# Substitutions in a nanobody directed at an NlpC/P60 domain-containing protein

The nanobody covered a largely helical patch of an NlpC/P60 domain-containing protein, together with neighboring loop and strand residues. All structures and changes in binding described here came from computation, not experiment.

Target sequence: MLAAVAKTDAADAKPAAVQADDQAASPADTITDLRKALIALAMNLRDVRYVRGGHSPTTGFDCSGFVRYVFAHAIGVQLPTNSASQFLAGLKVKRADMKPGDLVFFHTSGRRQRITHVGIYISNGRFIHAPTYGKTVQISSLDEAYWAKRFVGAKRPEGMLALAGHNG

Starting nanobody: QVQLQESGGGLVQSGGSLRLSCAASRNISSFSAMGWYRQAPGNQRELVASILSTGVTDYVDSVKGRFTISRDIAENTVYLQMNSLNPEDTAVYYCKGMIEGGGDYYDYWGKGTQVTVSS

Backbone model:
Amino acid sequence: MLAAVAKTDAADAKPAAVQADDQAASPADTITDLRKALIALAMNLRDVRYVRGGHSPTTGFDCSGFVRYVFAHAIGVQLPTNSASQFLAGLKVKRADMKPGDLVFFHTSGRRQRITHVGIYISNGRFIHAPTYGKTVQISSLDEAYWAKRFVGAKRPEGMLALAGHNG
Amino acid sequence: QVQLQESGGGLVQSGGSLRLSCAASRNISSFSAMGWYRQAPGNQRELVASILSTGVTDYVDSVKGRFTISRDIAENTVYLQMNSLNPEDTAVYYCKGMIEGGGDYYDYWGKGTQVTVSS
């Protein structure tokens, strides 16, 4: 057993200097920053394993647990615990109007009215999600036949809009 | 070419501290996110801490309150201050940088640095 201590300096180089550049932002600029934060965290979580009921990067994620984690940790917004409730809680968004951070919902059980899956929209028809057991958090496409057939709709979480000063 | 180089790993007793550094060959303010990952023998690589371009930090629960991620933009370096270390923190620690371009995301990984916490 070798005890080698890399002496860490107790230097007070505070990392908070990043926040000193925070300027007063319009509501539109604020929501853009929130969307960027959501996508950056989501993309950082690629390759985390799927685990049914999972809600953390350490234990793994299921689809709604992944979405809930990203919103809570990137922007402080708490979403419902399952995909059907996440669908009901959001504001409807037309496919042509989807923006990064909007939620995309699917039926994967063959019952067209039953929400069973959710992901986070990125851009250009792509979304990131925890798809199913045996897989990891990964990017898929709404233009792929499997997902195109199962797509139910997109929703914009109300908590994100309220945080940016957009009510509705 | 983006290159990331970790340093600061080593052997430390339980309860001790280490500071990892990740030097980047390019301006780190251009990264959408940077982060630290770790891999213990027989396990998959797992996220430990991340810092977004906005300055927002995130930590996995097992390290919250003990680890702090920070960056020094002038030195193009990201740090991981690790306090109150325990044997479960033993792993190879990797730095990752992520850049957004044209709607796509590109990952760059360091080679890793070993951290061993003895009981």

Residues are numbered sequentially along each chain, without an antibody numbering scheme. At the start, the binder's CDR2 lay against target Ala37, Ala40 and Leu41 and hydrogen-bonded to Tyr69 and His73. CDR3 covered target Ile39, Ala40 and Met43 and formed salt bridges with Arg46 and Arg126. Each step was made on the best design so far and compared with it.

## 1. S50E

S50E made predicted binding much weaker than in the starting design. Binder Ser50, in CDR2, had lightly touched target Leu41 and Asn44, whereas the variant could not be placed reliably. A longer, charged side chain may have been hard to accommodate against this uncharged surface.

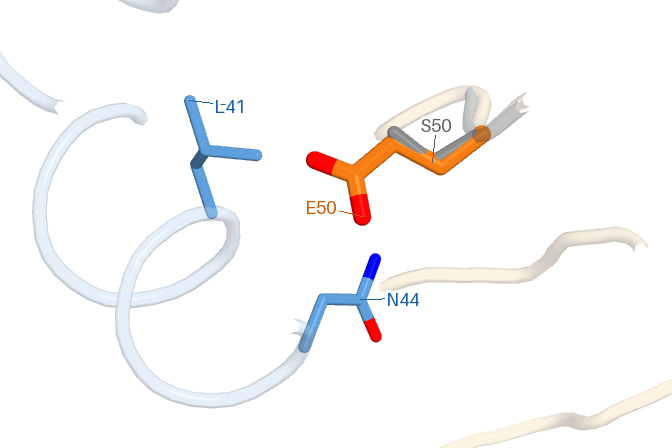
S50E laid onto the earlier pose near target Leu41 and Asn44, with the old side chain gray, the new one orange and target residues blue. Throughout, dashed lines are the polar contacts of just the one model drawn; the discussion ignores those that don't recur across predictions.

## 2. T54N+D104T

Predicted affinity after T54N+D104T stood above that of the starting design. In CDR2, a marginal contact with target Asp33 gave way to one with Ala37. In CDR3, Thr104 lost the salt bridge that aspartate had made with target Arg126, and the pose shifted. These contacts did not explain the gain, and neither substitution was tested alone. Both were carried forward.

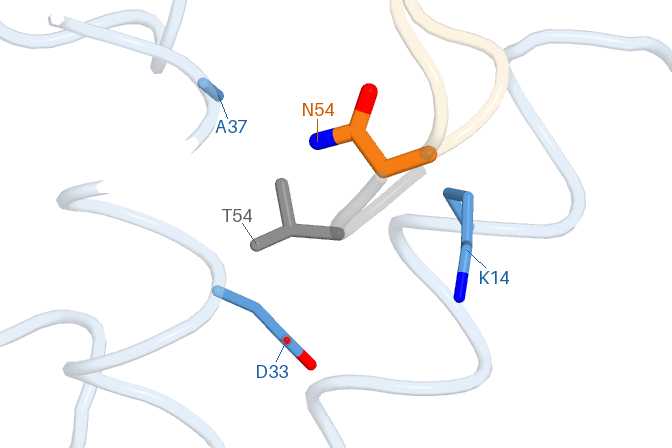
T54N with target Lys14, Asp33 and Ala37.

## 3. V56T+D58L

V56T+D58L was expected to weaken binding. Binder Thr56, like the valine before it, only grazed target His73 and Ala74. Binder Asp58 had rested against target Tyr69 and His73 and hydrogen-bonded to both, whereas Leu58 met Leu41 in a shifted pose. The lost hydrogen bonds were the likelier cause, although the two CDR2 substitutions were not separated.

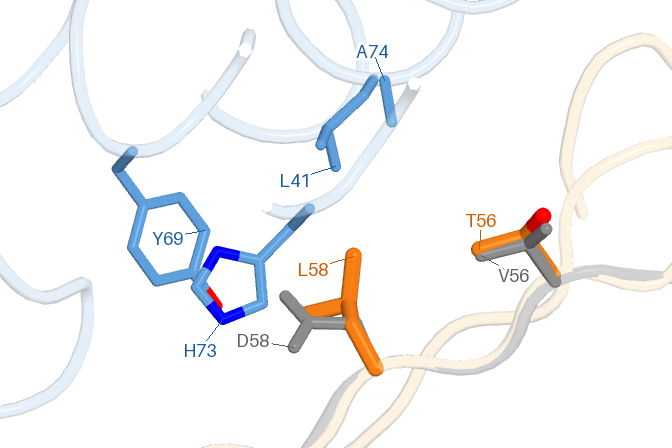
V56T+D58L with target Leu41, Tyr69, His73 and Ala74, the old binder laid onto the new pose.

## 4. K96Y

With K96Y, predicted binding moved sharply downward. Binder Lys96, in CDR3, had hydrogen-bonded to target Asn44 while lying near the like charge of Arg46. Tyrosine removed that potential repulsion, yet no dependable pose emerged. The flexible lysine may have reached Asn44 in a way that a bulky ring could not.

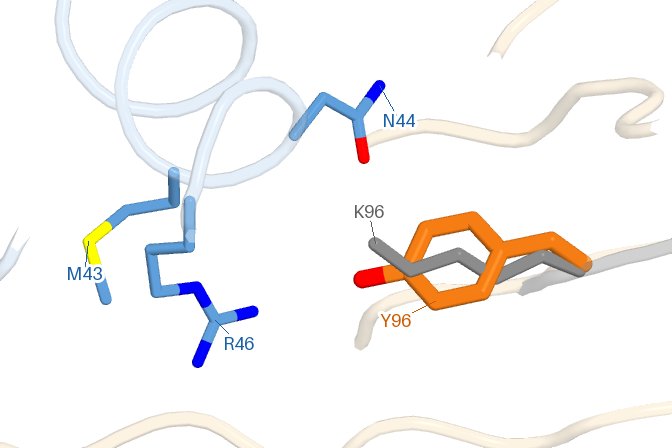
K96Y laid onto the earlier pose, with target Met43, Asn44 and Arg46.

## 5. D58R

For D58R, the computed verdict was strongly unfavorable, and the binding geometry became uncertain. A long cation replaced the short carboxylate that had hydrogen-bonded to target Tyr69 and His73. Together with step 3, this suggested that the site suited a compact hydrogen-bond acceptor.

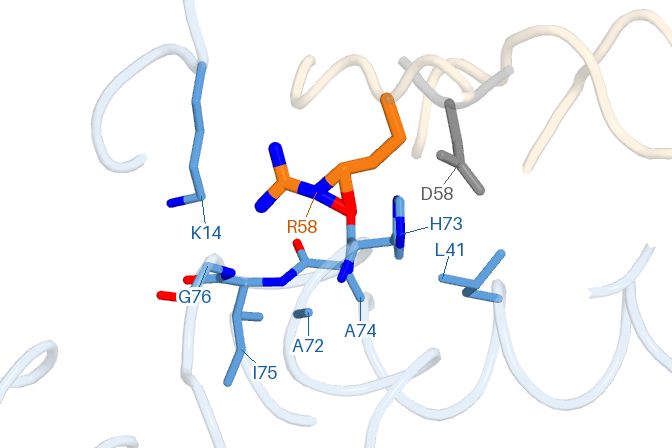
D58R with nearby target residues, including Leu41, His73 and Ala74.

## 6. K96R+Y105S

Against the best design so far, K96R+Y105S was predicted to bind much more weakly, and it had no reliable pose. Arginine kept a positive charge near target Arg46 but enlarged the group that had bonded to Asn44. Serine removed the CDR3 ring that had covered target Ile39 and Met43. Either crowding or lost nonpolar contact could have been responsible.

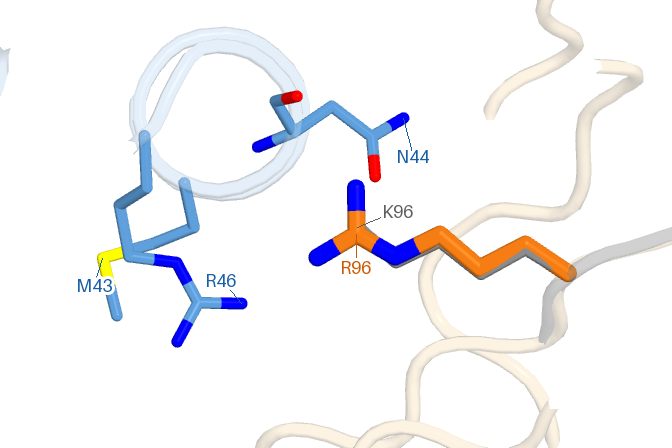
K96R laid onto the earlier pose, with target Met43, Asn44 and Arg46.

## 7. A33P+S50N

Modelled affinity after A33P+S50N fell far below that of the best design so far. Binder Ala33, in CDR1, had brushed target Ala40 and Asn44, and Ser50 had brushed Leu41 and Asn44. The variant could not be positioned with confidence. Proline may have strained the backbone, or asparagine, like glutamate in step 1, may have been too large.

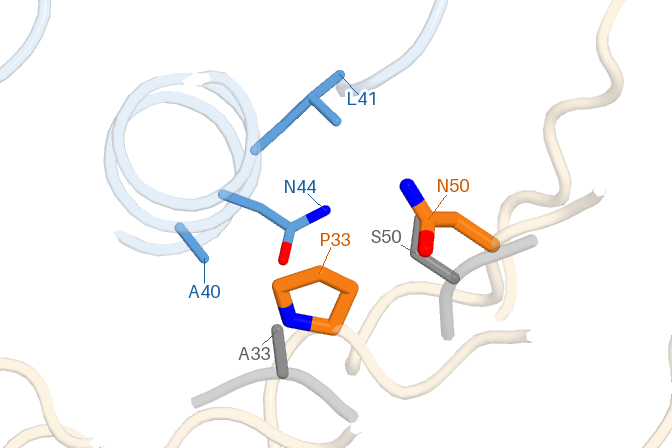
A33P+S50N with target Ala40, Leu41 and Asn44.

## 8. V56I+Y105M

There was reason to expect much weaker binding from V56I+Y105M, for which no trustworthy pose was found. Isoleucine added bulk where binder Val56 had skimmed target His73 and Ala74. Methionine kept position 105 hydrophobic but lacked the flat ring that had lain on target Ile39 and Met43. Shape may have mattered at either site.

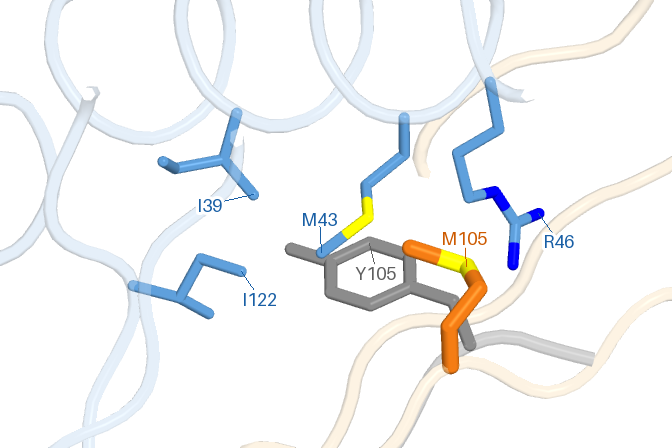
Y105M with target Ile39, Met43, Arg46 and Ile122.

## 9. Y59D+Y105R

Y59D+Y105R sent predicted binding steeply downward and left the pose unresolved. Binder Tyr59, in CDR2, had made only slight contact with target Tyr69. Arginine at binder position 105 would have brought a charge to the nonpolar Ile39 and Met43 of the target, a plausible penalty, although Y59D may also have contributed.

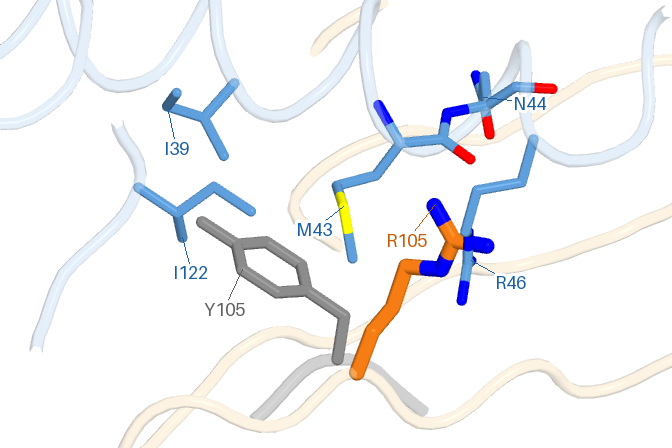
Y105R laid onto the earlier pose, with target Ile39, Met43, Asn44, Arg46 and Ile122.

## 10. T104E+Y105F

The predicted effect of T104E+Y105F was strongly favorable. Binder Thr104 had lacked a steady partner, whereas Glu104 formed a salt bridge with target Arg126. Phe105 retained the contacts with target Ile39 and Met43 and added Ile122, consistent with a ring that suited a nonpolar patch better without its hydroxyl. The pose shifted, and binder Ser50 gained a hydrogen bond to target Asn44. The gain could not be divided between the substitutions, and both were carried forward.

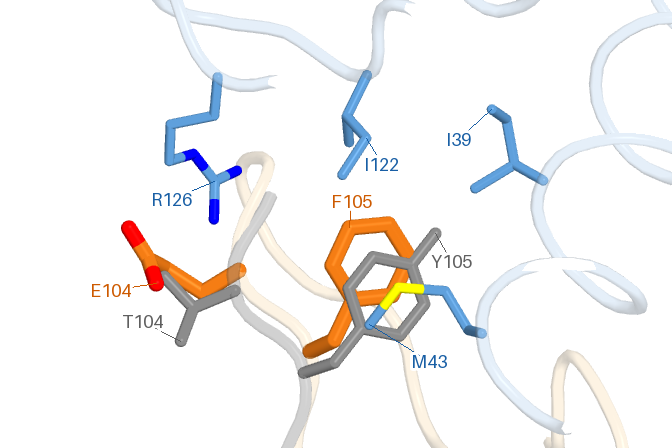
T104E+Y105F with target Ile39, Met43, Ile122 and Arg126.

## 11. L52I+V56I

Compared with the new best design, L52I+V56I was computed to bind far more weakly, with no credible placement. Binder Leu52, in CDR2, had sat against target Ala37, Ala40 and Leu41, and isoleucine, which branches closer to the backbone, may have fitted that helix poorly. However, V56I, beside target His73 and Ala74, had also been present in step 8 and could have contributed to both losses.

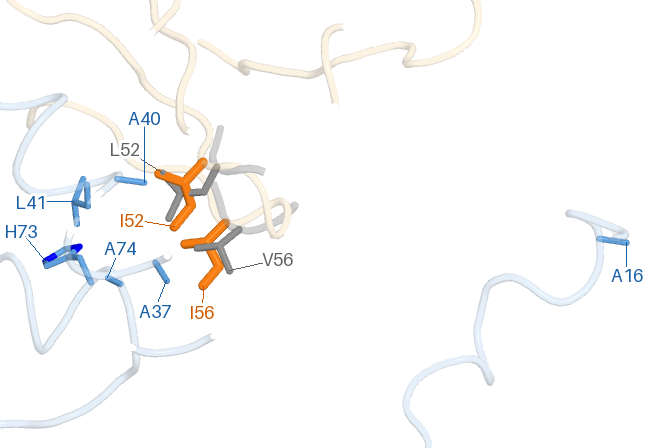
L52I+V56I with target Ala16, Ala37, Ala40, Leu41, His73 and Ala74.

## 12. G55Y+G103T

After G55Y+G103T, predicted affinity stood well below that of the best design so far, and the pose was uncertain. Binder Gly55, in CDR2, had made no steady contact, while the backbone of Gly103, in CDR3, had hydrogen-bonded to target Arg126. Glycine permits backbone angles that other residues disfavor, so either replacement may have distorted its loop.

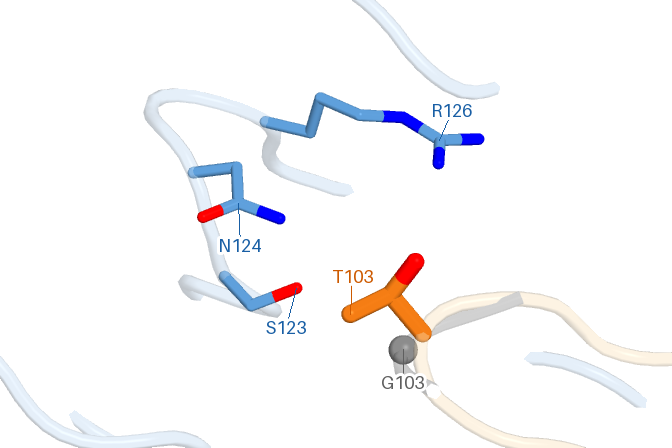
G103T with target Ser123, Asn124 and Arg126.

## 13. G35L+G102Q

G35L+G102Q was expected to weaken binding greatly, and no reliable complex was obtained. Binder Gly35, in CDR1, had just reached target Asn44, so leucine may have crowded that residue. Binder Gly102 had no consistent partner, but glutamine could have altered the adjoining CDR3 residues that engaged target Arg126.

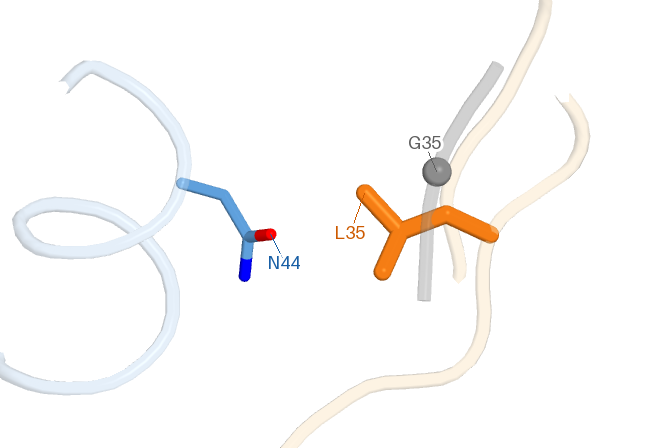
G35L with target Asn44.

## 14. N54G+G55A

The predicted change with N54G+G55A was a large decline. Binder position 54 lost its faint contact with target Ala37, position 55 remained without a steady partner, and the pose shifted. So small a change in contacts did not account for the result, which may have reflected an altered CDR2 turn.

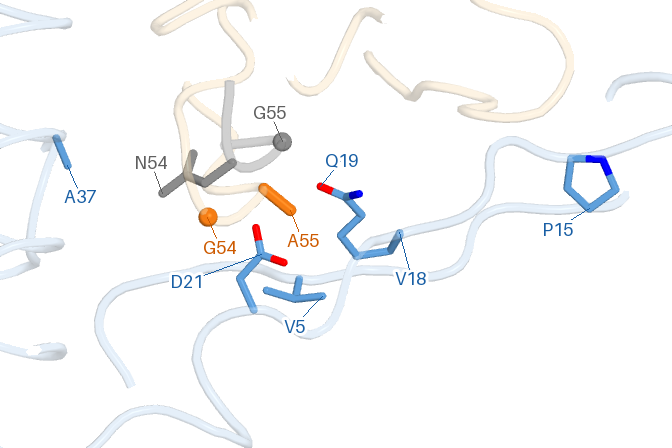
N54G+G55A with nearby target residues, including Pro15, Val18 and Ala37.

## 15. E104D

For E104D, the modelled verdict was strongly unfavorable. Binder Asp104 still formed a salt bridge with target Arg126, but the pose shifted and binder Ser50 lost its hydrogen bond to target Asn44. The shorter side chain may have reached the arginine only at a cost to the fit elsewhere. This would also be consistent with step 2, where the design improved despite losing the aspartate bridge.

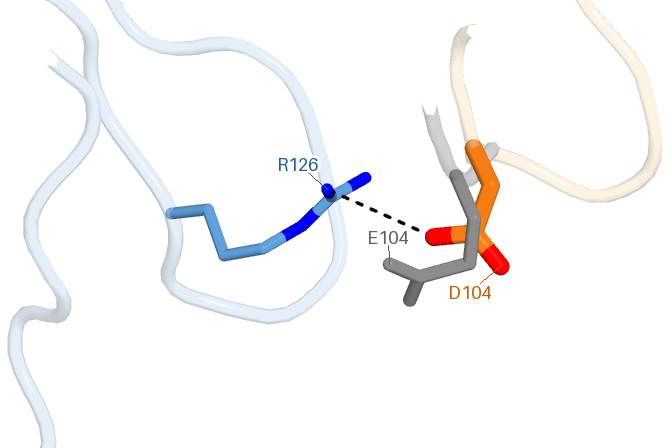
E104D with target Arg126.

## 16. G55E+M98V

Relative to the best design so far, G55E+M98V gave much weaker predicted binding and no settled pose. Binder Met98, in CDR3, had rested on target Met43, which the shorter valine may have failed to reach. Binder Gly55 had no steady contact, but its replacement again accompanied a large loss, so the cause remained ambiguous.

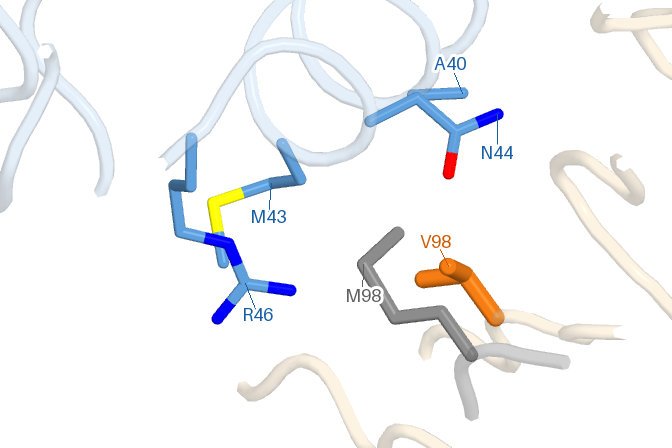
M98V with target Ala40, Met43, Asn44 and Arg46.

## 17. M98L

Predicted affinity after M98L rose above that of the best design so far. In this background, binder Met98 had contacted target Met43, whereas Leu98 lay against both Ala40 and Met43 in a shifted pose. Leucine probably filled this nonpolar site more snugly, with greater reach than valine and less flexibility than methionine. The substitution was kept.

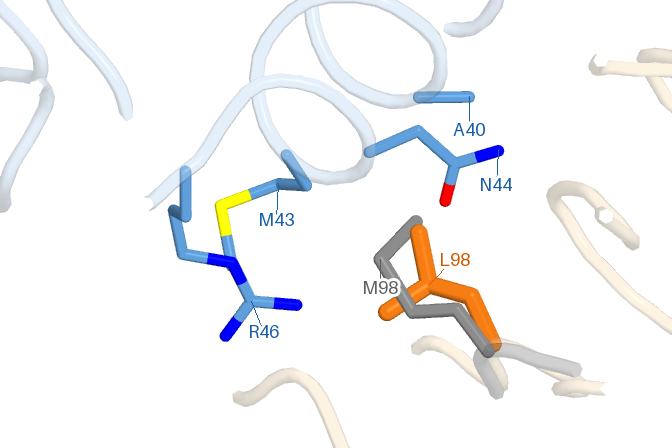
M98L with target Ala40, Met43, Asn44 and Arg46.

## The best design and the target's preferences

The best design came from step 17 and differed from the start by T54N+M98L+D104E+Y105F. It was predicted to bind much more strongly than the starting nanobody, through a confidently modelled interface.

Final nanobody: QVQLQESGGGLVQSGGSLRLSCAASRNISSFSAMGWYRQAPGNQRELVASILSNGVTDYVDSVKGRFTISRDIAENTVYLQMNSLNPEDTAVYYCKGLIEGGGEFYDYWGKGTQVTVSS

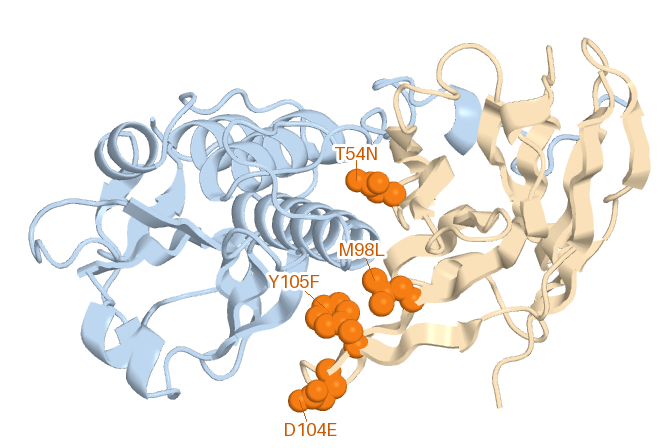
The final complex, with the target pale blue, the binder pale orange and the side chains that differ from the start as orange spheres.

The predictions favored nonpolar side chains of suitable shape over the target's helical face. Binder Leu52 covered target Ala37, Ala40, Leu41 and Ala74, Leu98 covered Ala40 and Met43, and Phe105 covered Ile39, Met43 and Ile122. Binder framework residues Leu47 and Val60, which were never varied, met target Leu45 and Pro57, respectively.

Polar partners completed the interface. Target Asn44 hydrogen-bonded to binder Ser50 and Lys96 and, through its backbone, to Tyr37. Target Tyr69 and His73 favored the short carboxylate of binder Asp58. Target Arg46 paired with binder Asp107, while Arg126 engaged the Gly103 backbone and favored glutamate over aspartate at position 104.

The predictions argued against enlarging binder Ser50, or replacing Asp58 or Lys96, despite the lysine's proximity to target Arg46. With less certainty, because these substitutions came in pairs, they also favored keeping a ring at binder position 105, avoiding isoleucine at 52 and 56, and preserving the glycines at 35, 55, 102 and 103.